# Editing a minibinder against a DUF892 family protein

A single tryptophan occurs in this target, a DUF892 family protein from Halomonas, and it lies in the site considered here. The site combines helical surface, both nonpolar and charged, with a loop near the N-terminus that is rich in threonine and leucine.

Target sequence: MNTLTTHTLLPLEQLALASAHETKERHRYRGLARRLRATAPEASRLMAELGRECEQRLETLRDAARALGLSACLVIDDTEASTSGKRQRLFSVDVALERQALKQTLESADASRRFFEWLLETNATPELYRPLLACVAQKRAECRVLGERLAQSSLEA

Starting minibinder, 64 residues: MRRVRRRIERLAAESGPRIAAYFESYLRSGDPTEREMLAFVLLVLYPARADEIEEILREIDRAR

A model of the two together, with the target as the first chain:
Amino acid sequence: MNTLTTHTLLPLEQLALASAHETKERHRYRGLARRLRATAPEASRLMAELGRECEQRLETLRDAARALGLSACLVIDDTEASTSGKRQRLFSVDVALERQALKQTLESADASRRFFEWLLETNATPELYRPLLACVAQKRAECRVLGERLAQSSLEA
Amino acid sequence: MRRVRRRIERLAAESGPRIAAYFESYLRSGDPTEREMLAFVLLVLYPARADEIEEILREIDRAR
Repeated sequence: MNTLTTHTLLPLEQLALASAHETKERHRYRGLARRLRATAPEASRLMAELGRECEQRLETLRDAARALGLSACLVIDDTEASTSGKRQRLFSVDVALERQALKQTLESADASRRFFEWLLETNATPELYRPLLACVAQKRAECRVLGERLAQSSLEA
Repeated sequence: MRRVRRRIERLAAESGPRIAAYFESYLRSGDPTEREMLAFVLLVLYPARADEIEEILREIDRAR
């Protein structure tokens, strides 16, 4: 539970916060997928899937904003950087690098889950309840998937 | 801390009382794990005051 629980948030504030958060997470997951592609292809595919889930949540948020007449208020400005091809130096597979990336990703996913739980707790807009609840459920599932993958990685070492 | 609180009060007068409420909640809790979330929330909601918000956060960090 986040101790920053305060007054209820306005719908524009919730949409701006959720959208900014998911844009950053999409960028992070796409970057992880690129960096892991050669050395840990299964982890890379997982990161790419989690990035696609961020995009799906952004679509849900845009739909909710449209329903509330707030579409002009959502701004996303770093998509091109996250999708550009980056040079990748080839190197041998590094199991410790994969486990470190998974551990850090699980920590970030846990923080993301707590962030969305806080958004749900501060919501007073009925149209946002179901979208936010779905985001929370997806973040909880993301934490479980990453935890299972990390545990599997430790057993294979 | 009196200097930090005076800066928070000035920012509240210029940007509305809600920004002060976020800082006060963080100061009351004392939980350092909420530092990144506070910074993210304030910078998204009050982008025009980003420099002042970051300076106040740095002053709080120094006081701990």

All structures and outcomes here are computed, not measured. Each variant is built on the best design so far, called the template, and compared with it.

In the starting model, binder helix 3 lays M37, F40, V41, V44 and L45 across a target surface that includes L17, F115 and the tryptophan, W118. From binder helix 2, R18 and S25 reach the target's loop.

## R18A

Benchmarked against the starting template, the R18A variant ranks far lower for predicted binding. Binder R18 forms a salt bridge with target E13 and a hydrogen bond to the backbone of target T8. Alanine's methyl group can do neither, and the variant cannot be placed reliably on the target. The arginine probably helps fix the binder's orientation.

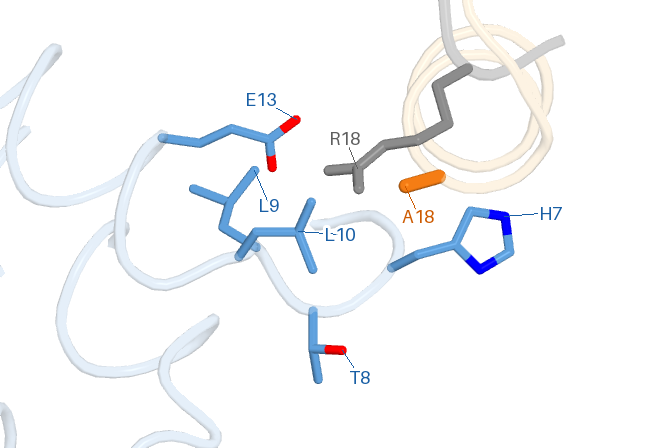
R18A laid onto the template's pose near target H7, T8, L9, L10 and E13, with the old side chain gray, the new one orange and target residues blue. Only one of the repeated predictions is pictured each time, with dashes for its possible hydrogen bonds; the text goes by what most predictions agree on, which may be fewer bonds.

## R49Y

Under R49Y, the predicted affinity moves upward. Position 49 sits in a binder loop, where neither side chain keeps a lasting contact with the target, so the gain has no direct explanation. Elsewhere, binder A21 and Y22 pick up target H7 and W118, respectively, while binder F40 lets go of target K24. This variant becomes the template.

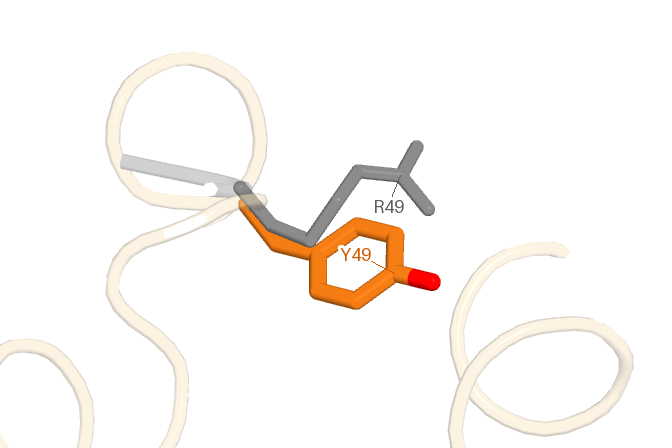
R49Y, with no target residue near enough to be drawn.

## D31E and F40W

Predicted binding after D31E and F40W is far worse than that of the template. Binder loop position 31 has no stable contact before or after. On helix 3, tryptophan covers target L17, A20, H21 and F115 just as phenylalanine does, but binder A21 and Y22 lose packing. The larger ring may disturb how the binder sits, although the pair of substitutions leaves the cause open.

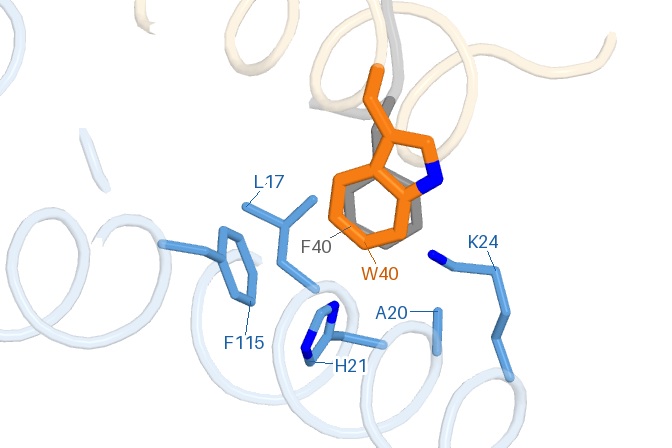
F40W beside target L17, A20, H21, K24 and F115.

## F40E

Compared with the template, F40E ranks far lower for predicted binding. Binder F40 rests on a largely nonpolar patch formed by target L17, A20, H21 and F115. With glutamate there, no convincing bound arrangement emerges. Burying a carboxylate means stripping away its water, a cost this patch seems unable to repay.

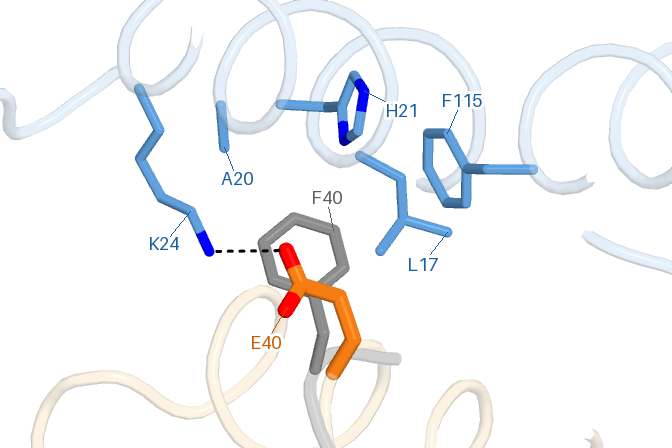
F40E with target L17, A20, H21, K24 and F115.

## M37W

With M37W, the modelled affinity drops sharply. The methionine on binder helix 3 lies against target L4, F115 and W118. Tryptophan keeps the aromatic neighbours and trades L4 for target R114, while binder Y22 leaves target T5 and W118 for L9 and E13. A broad, rigid ring may fit here only by disturbing its surroundings.

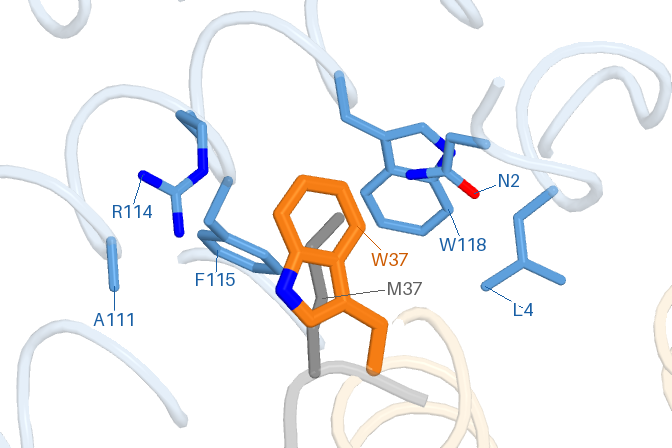
M37W among target N2, L4, A111, R114, F115 and W118.

## Y22F

Binding after Y22F is predicted to be better than that of the template. This substitution on binder helix 2 removes only a hydroxyl. The ring stays against target T5 and W118 but leaves L4, and binder S29 and F40 gain contact with target T3 and K24, respectively. A plausible reading is that a ring without a polar tip is easier to bury here. F22 is carried forward.

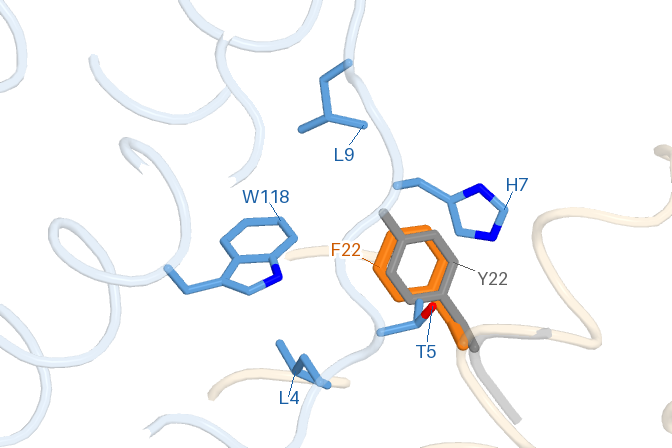
Y22F near target L4, T5, H7, L9 and W118.

## M37I and V41A

Set against the template, the variant with M37I and V41A ranks higher for predicted binding. On binder helix 3, I37 keeps methionine's contacts with target L4 and F115 and adds R114 and W118. One turn along, A41 retains target W118 but gives up valine's contacts with L17 and F115. Binder D31 also gains a salt bridge to target R114.

A branched side chain next to a smaller neighbour may let the helix settle more comfortably, but neither substitution can be credited alone. Both enter the template.

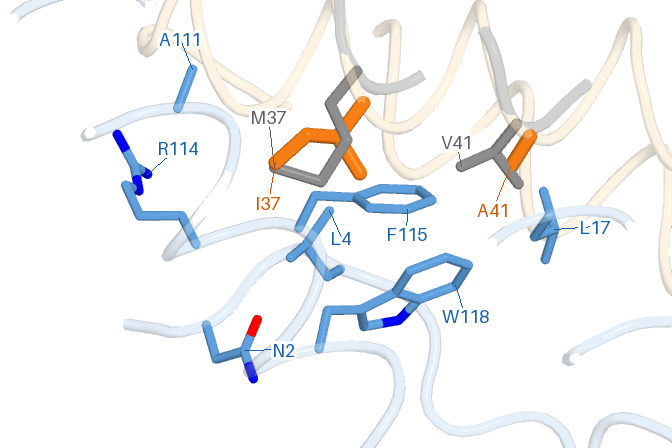
M37I and V41A with target N2, L4, L17, A111, R114, F115 and W118.

## L45E

Under L45E, the computed affinity falls steeply. L45, on binder helix 3, leans on target E13 and L17, and the glutamate variant yields no trustworthy pose. The likely problem is that the substitution removes a nonpolar partner for L17 while bringing a negative charge toward the already negative E13.

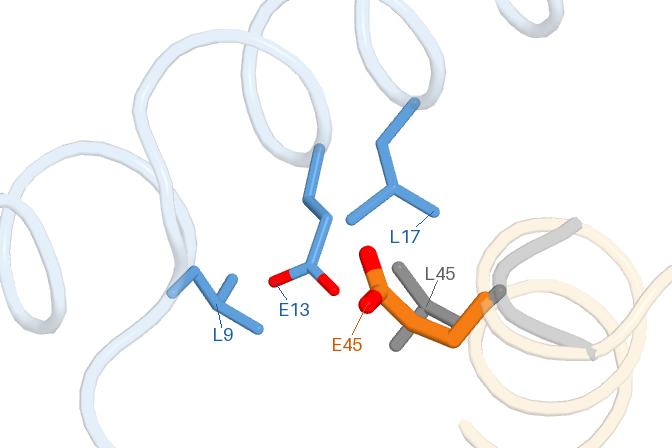
L45E laid onto the template's pose, near target L9, E13 and L17.

## I37Y

Expected binding after I37Y is worse than that of the template. The tyrosine keeps contact with target R114, F115 and W118 and adds hydrogen bonds to the backbone of target A111 and F115. However, the binder shifts, and its positions 37 and 38 both lose target L4. As with tryptophan, a large ring seems awkward here, even when it brings new hydrogen bonds.

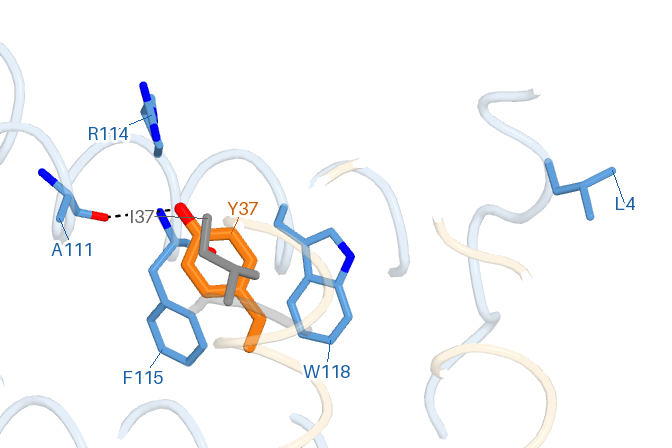
I37Y beside target L4, A111, R114, F115 and W118.

## T33D

Benchmarked against the template, T33D ranks higher for predicted binding. The threonine on binder helix 3 touches target A111 and R114. Aspartate stays against R114 and forms a salt bridge with it, while binder D31 loses its own bridge to that arginine. Position 33 may simply be the better place from which to meet the charge. Binder F22 also moves from target W118 to L9 and E13. D33 joins the template.

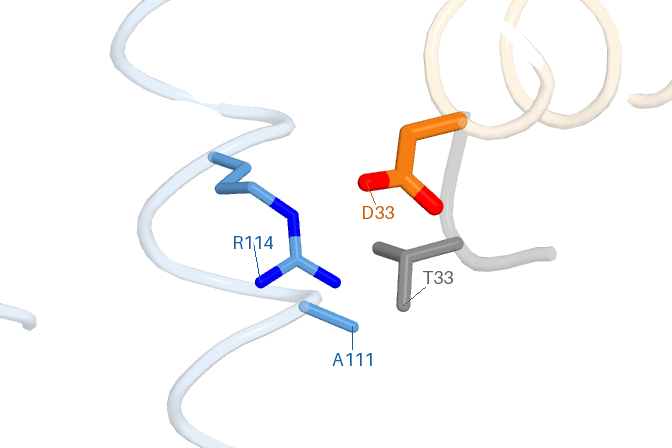
T33D with target A111 and R114.

## R18D

With R18D, the predicted affinity moves far downward. In the template, binder R18 bonds to the backbone of target T8, rests against L10 and pairs with E13. Aspartate loses all of this and puts a negative charge close to E13, and the binder changes position. Repulsion probably adds to the cost of losing the arginine.

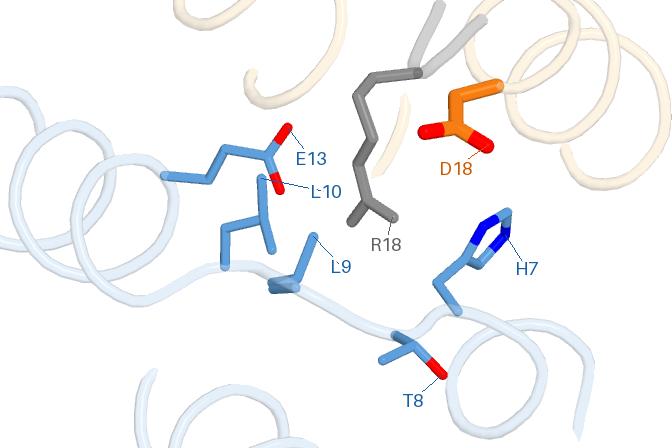
R18D near target H7, T8, L9, L10 and E13.

## V44I

Modelled binding after V44I is far worse than that of the template. Both side chains reach from binder helix 3 to target L17 and A20, and the contact that disappears is elsewhere, between binder A21 and target H7. There may be little room for an extra carbon, but the contacts do not explain so large a drop.

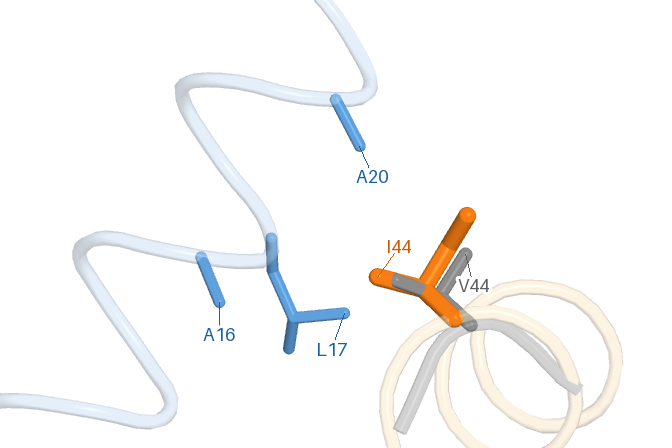
V44I beside target A16, L17 and A20.

## D31E and F40L

Relative to the template, the variant with D31E and F40L ranks far lower for predicted binding. E31, in the binder loop, only grazes target N2 and T3. L40 just brushes target L17, whereas phenylalanine covers it along with A20, H21 and F115. Binder L45 loses L17 too. Lost packing is the likelier cause, though D31E is never tested alone.

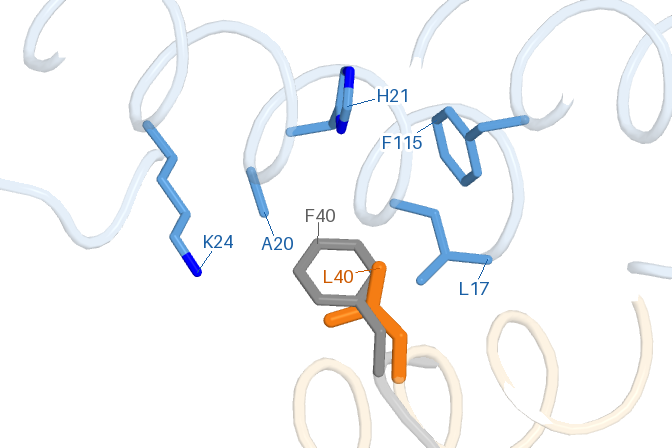
F40L with target L17, A20, H21, K24 and F115.

## F22L and S29E

Under F22L and S29E, the expected affinity declines sharply. On binder helix 2, F22 lies against target H7, L9 and E13, while leucine finds no lasting partner. Loop position 29 merely swaps a glancing contact with target T5 for one with T3. Leucine may lack the ring's reach, but the added charge could also contribute.

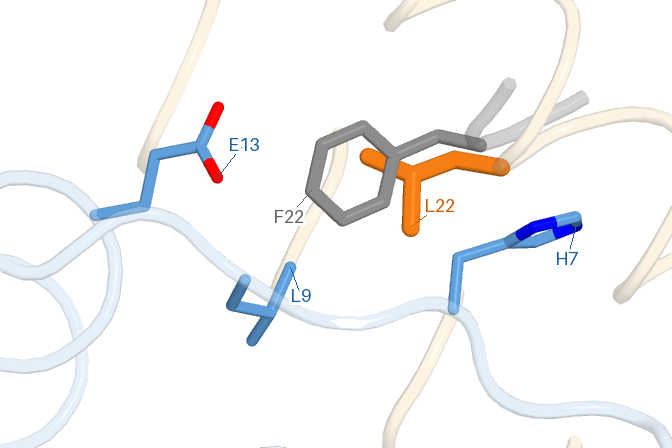
F22L near target H7, L9 and E13.

## R28Q

Predicted binding after R28Q is far weaker than that of the template. This position on binder helix 2 is peripheral: arginine skims target T5, and glutamine skims T3. Binder A21 and F22 lose target H7 and E13, respectively, while helix 3 gains some packing. The residue's own contacts do not account for the result.

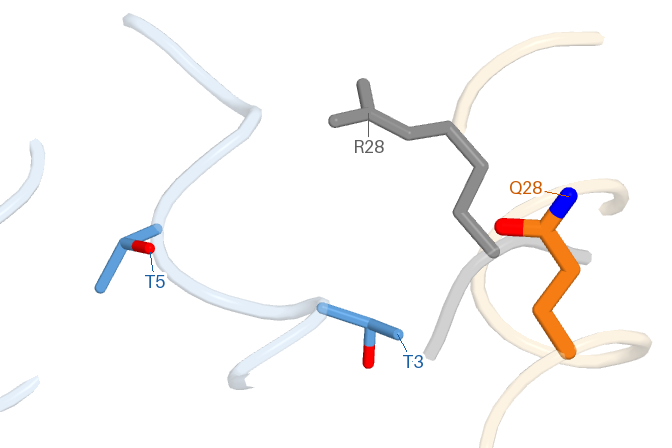
R28Q beside target T3 and T5.

## F40S

Against the template, F40S ranks far lower for computed binding. Small, polar serine makes no consistent contact, so this binder position no longer covers target L17, A20, H21 or F115. Together with the other variants at position 40, this suggests that the patch suits both the size and the nonpolar character of phenylalanine.

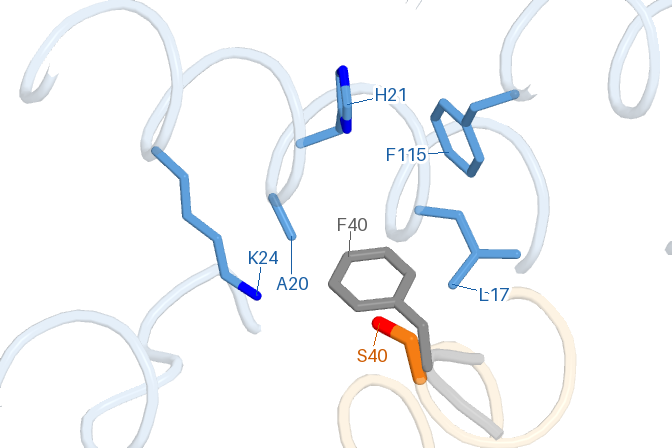
F40S with target L17, A20, H21, K24 and F115.

## R18P

With R18P, the modelled affinity falls a long way. The arginine's links to target T8, L10 and E13 vanish, and the binder sits differently. Proline can also distort a helix, but alanine and aspartate fare very badly here too, so the missing arginine is the simplest shared explanation.

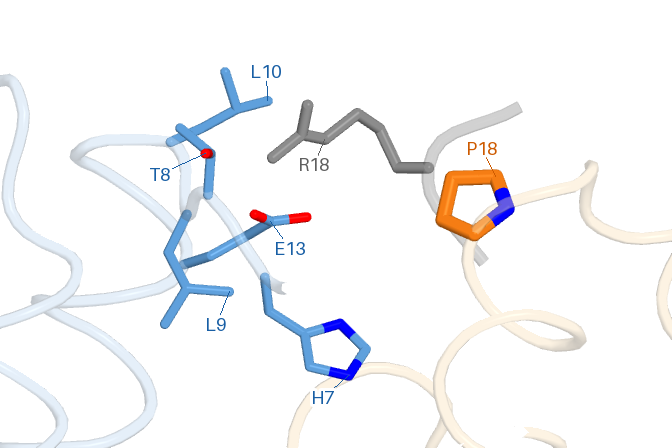
R18P near target H7, T8, L9, L10 and E13.

## A41Y

Binding after A41Y is predicted to be far worse than that of the template. A41, on binder helix 3, touches target L17 in the current model, and tyrosine extends that contact to L9. Meanwhile, binder A21 loses target H7 and binder F22 loses target E13. The ring may crowd the region where helix 2 meets the target's loop.

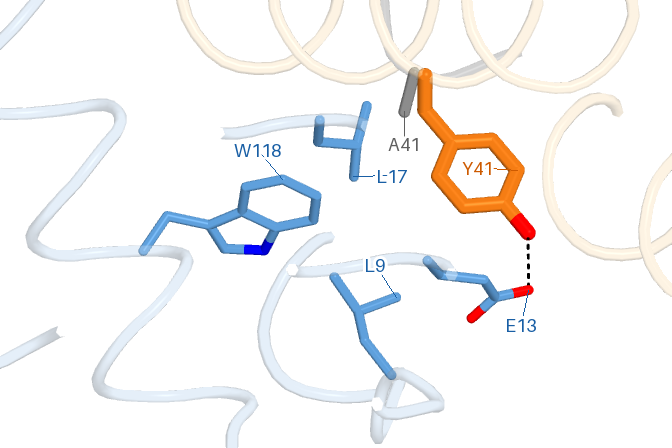
A41Y among target L9, E13, L17 and W118.

## The final design

The best design overall is the template established by T33D. It carries Y22F, T33D, M37I, V41A and R49Y, ranks far above the start for predicted binding, and has a confidently modelled interface.

Final sequence: MRRVRRRIERLAAESGPRIAAFFESYLRSGDPDEREILAFALLVLYPAYADEIEEILREIDRAR

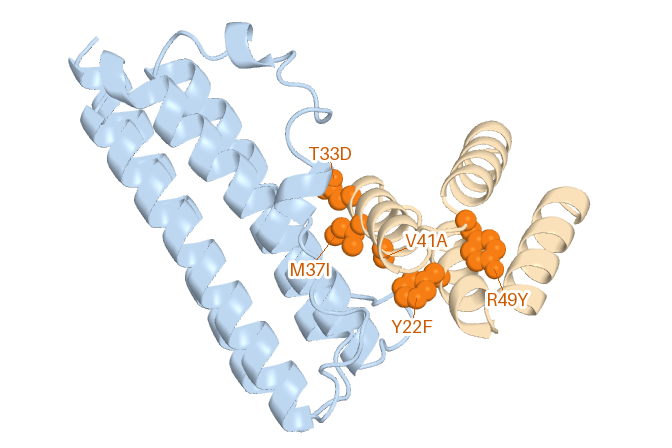
The whole final complex, with the target pale blue, the binder pale orange and side chains that differ from the start as orange spheres.

## What this target wants from a binder

The predictions favor a closely fitted nonpolar face on binder helix 3. Phenylalanine at 40 covers target L17, A20, H21 and F115, with A41, V44 and L45 also gathered around target L17. Isoleucine at 37, favored together with alanine at 41, meets target F115 and W118. On helix 2, phenylalanine at 22 supplies a ring for target H7, L9 and E13.

Around that core, they favor complementary charges: arginine at binder position 18 for target E13, and aspartate at 33 for target R114. Binder S25 and E34 add hydrogen bonds to the target's loop, though neither position is varied. Binder R28 and Y49 are also preferred, for reasons their contacts leave unclear.

The models argue against replacing binder R18 or F40, putting acidic side chains at 40 or 45, and adding bulk through large rings at 37 or 41 or even isoleucine at 44. On this surface, matching size and charge appears to matter more than reaching additional residues.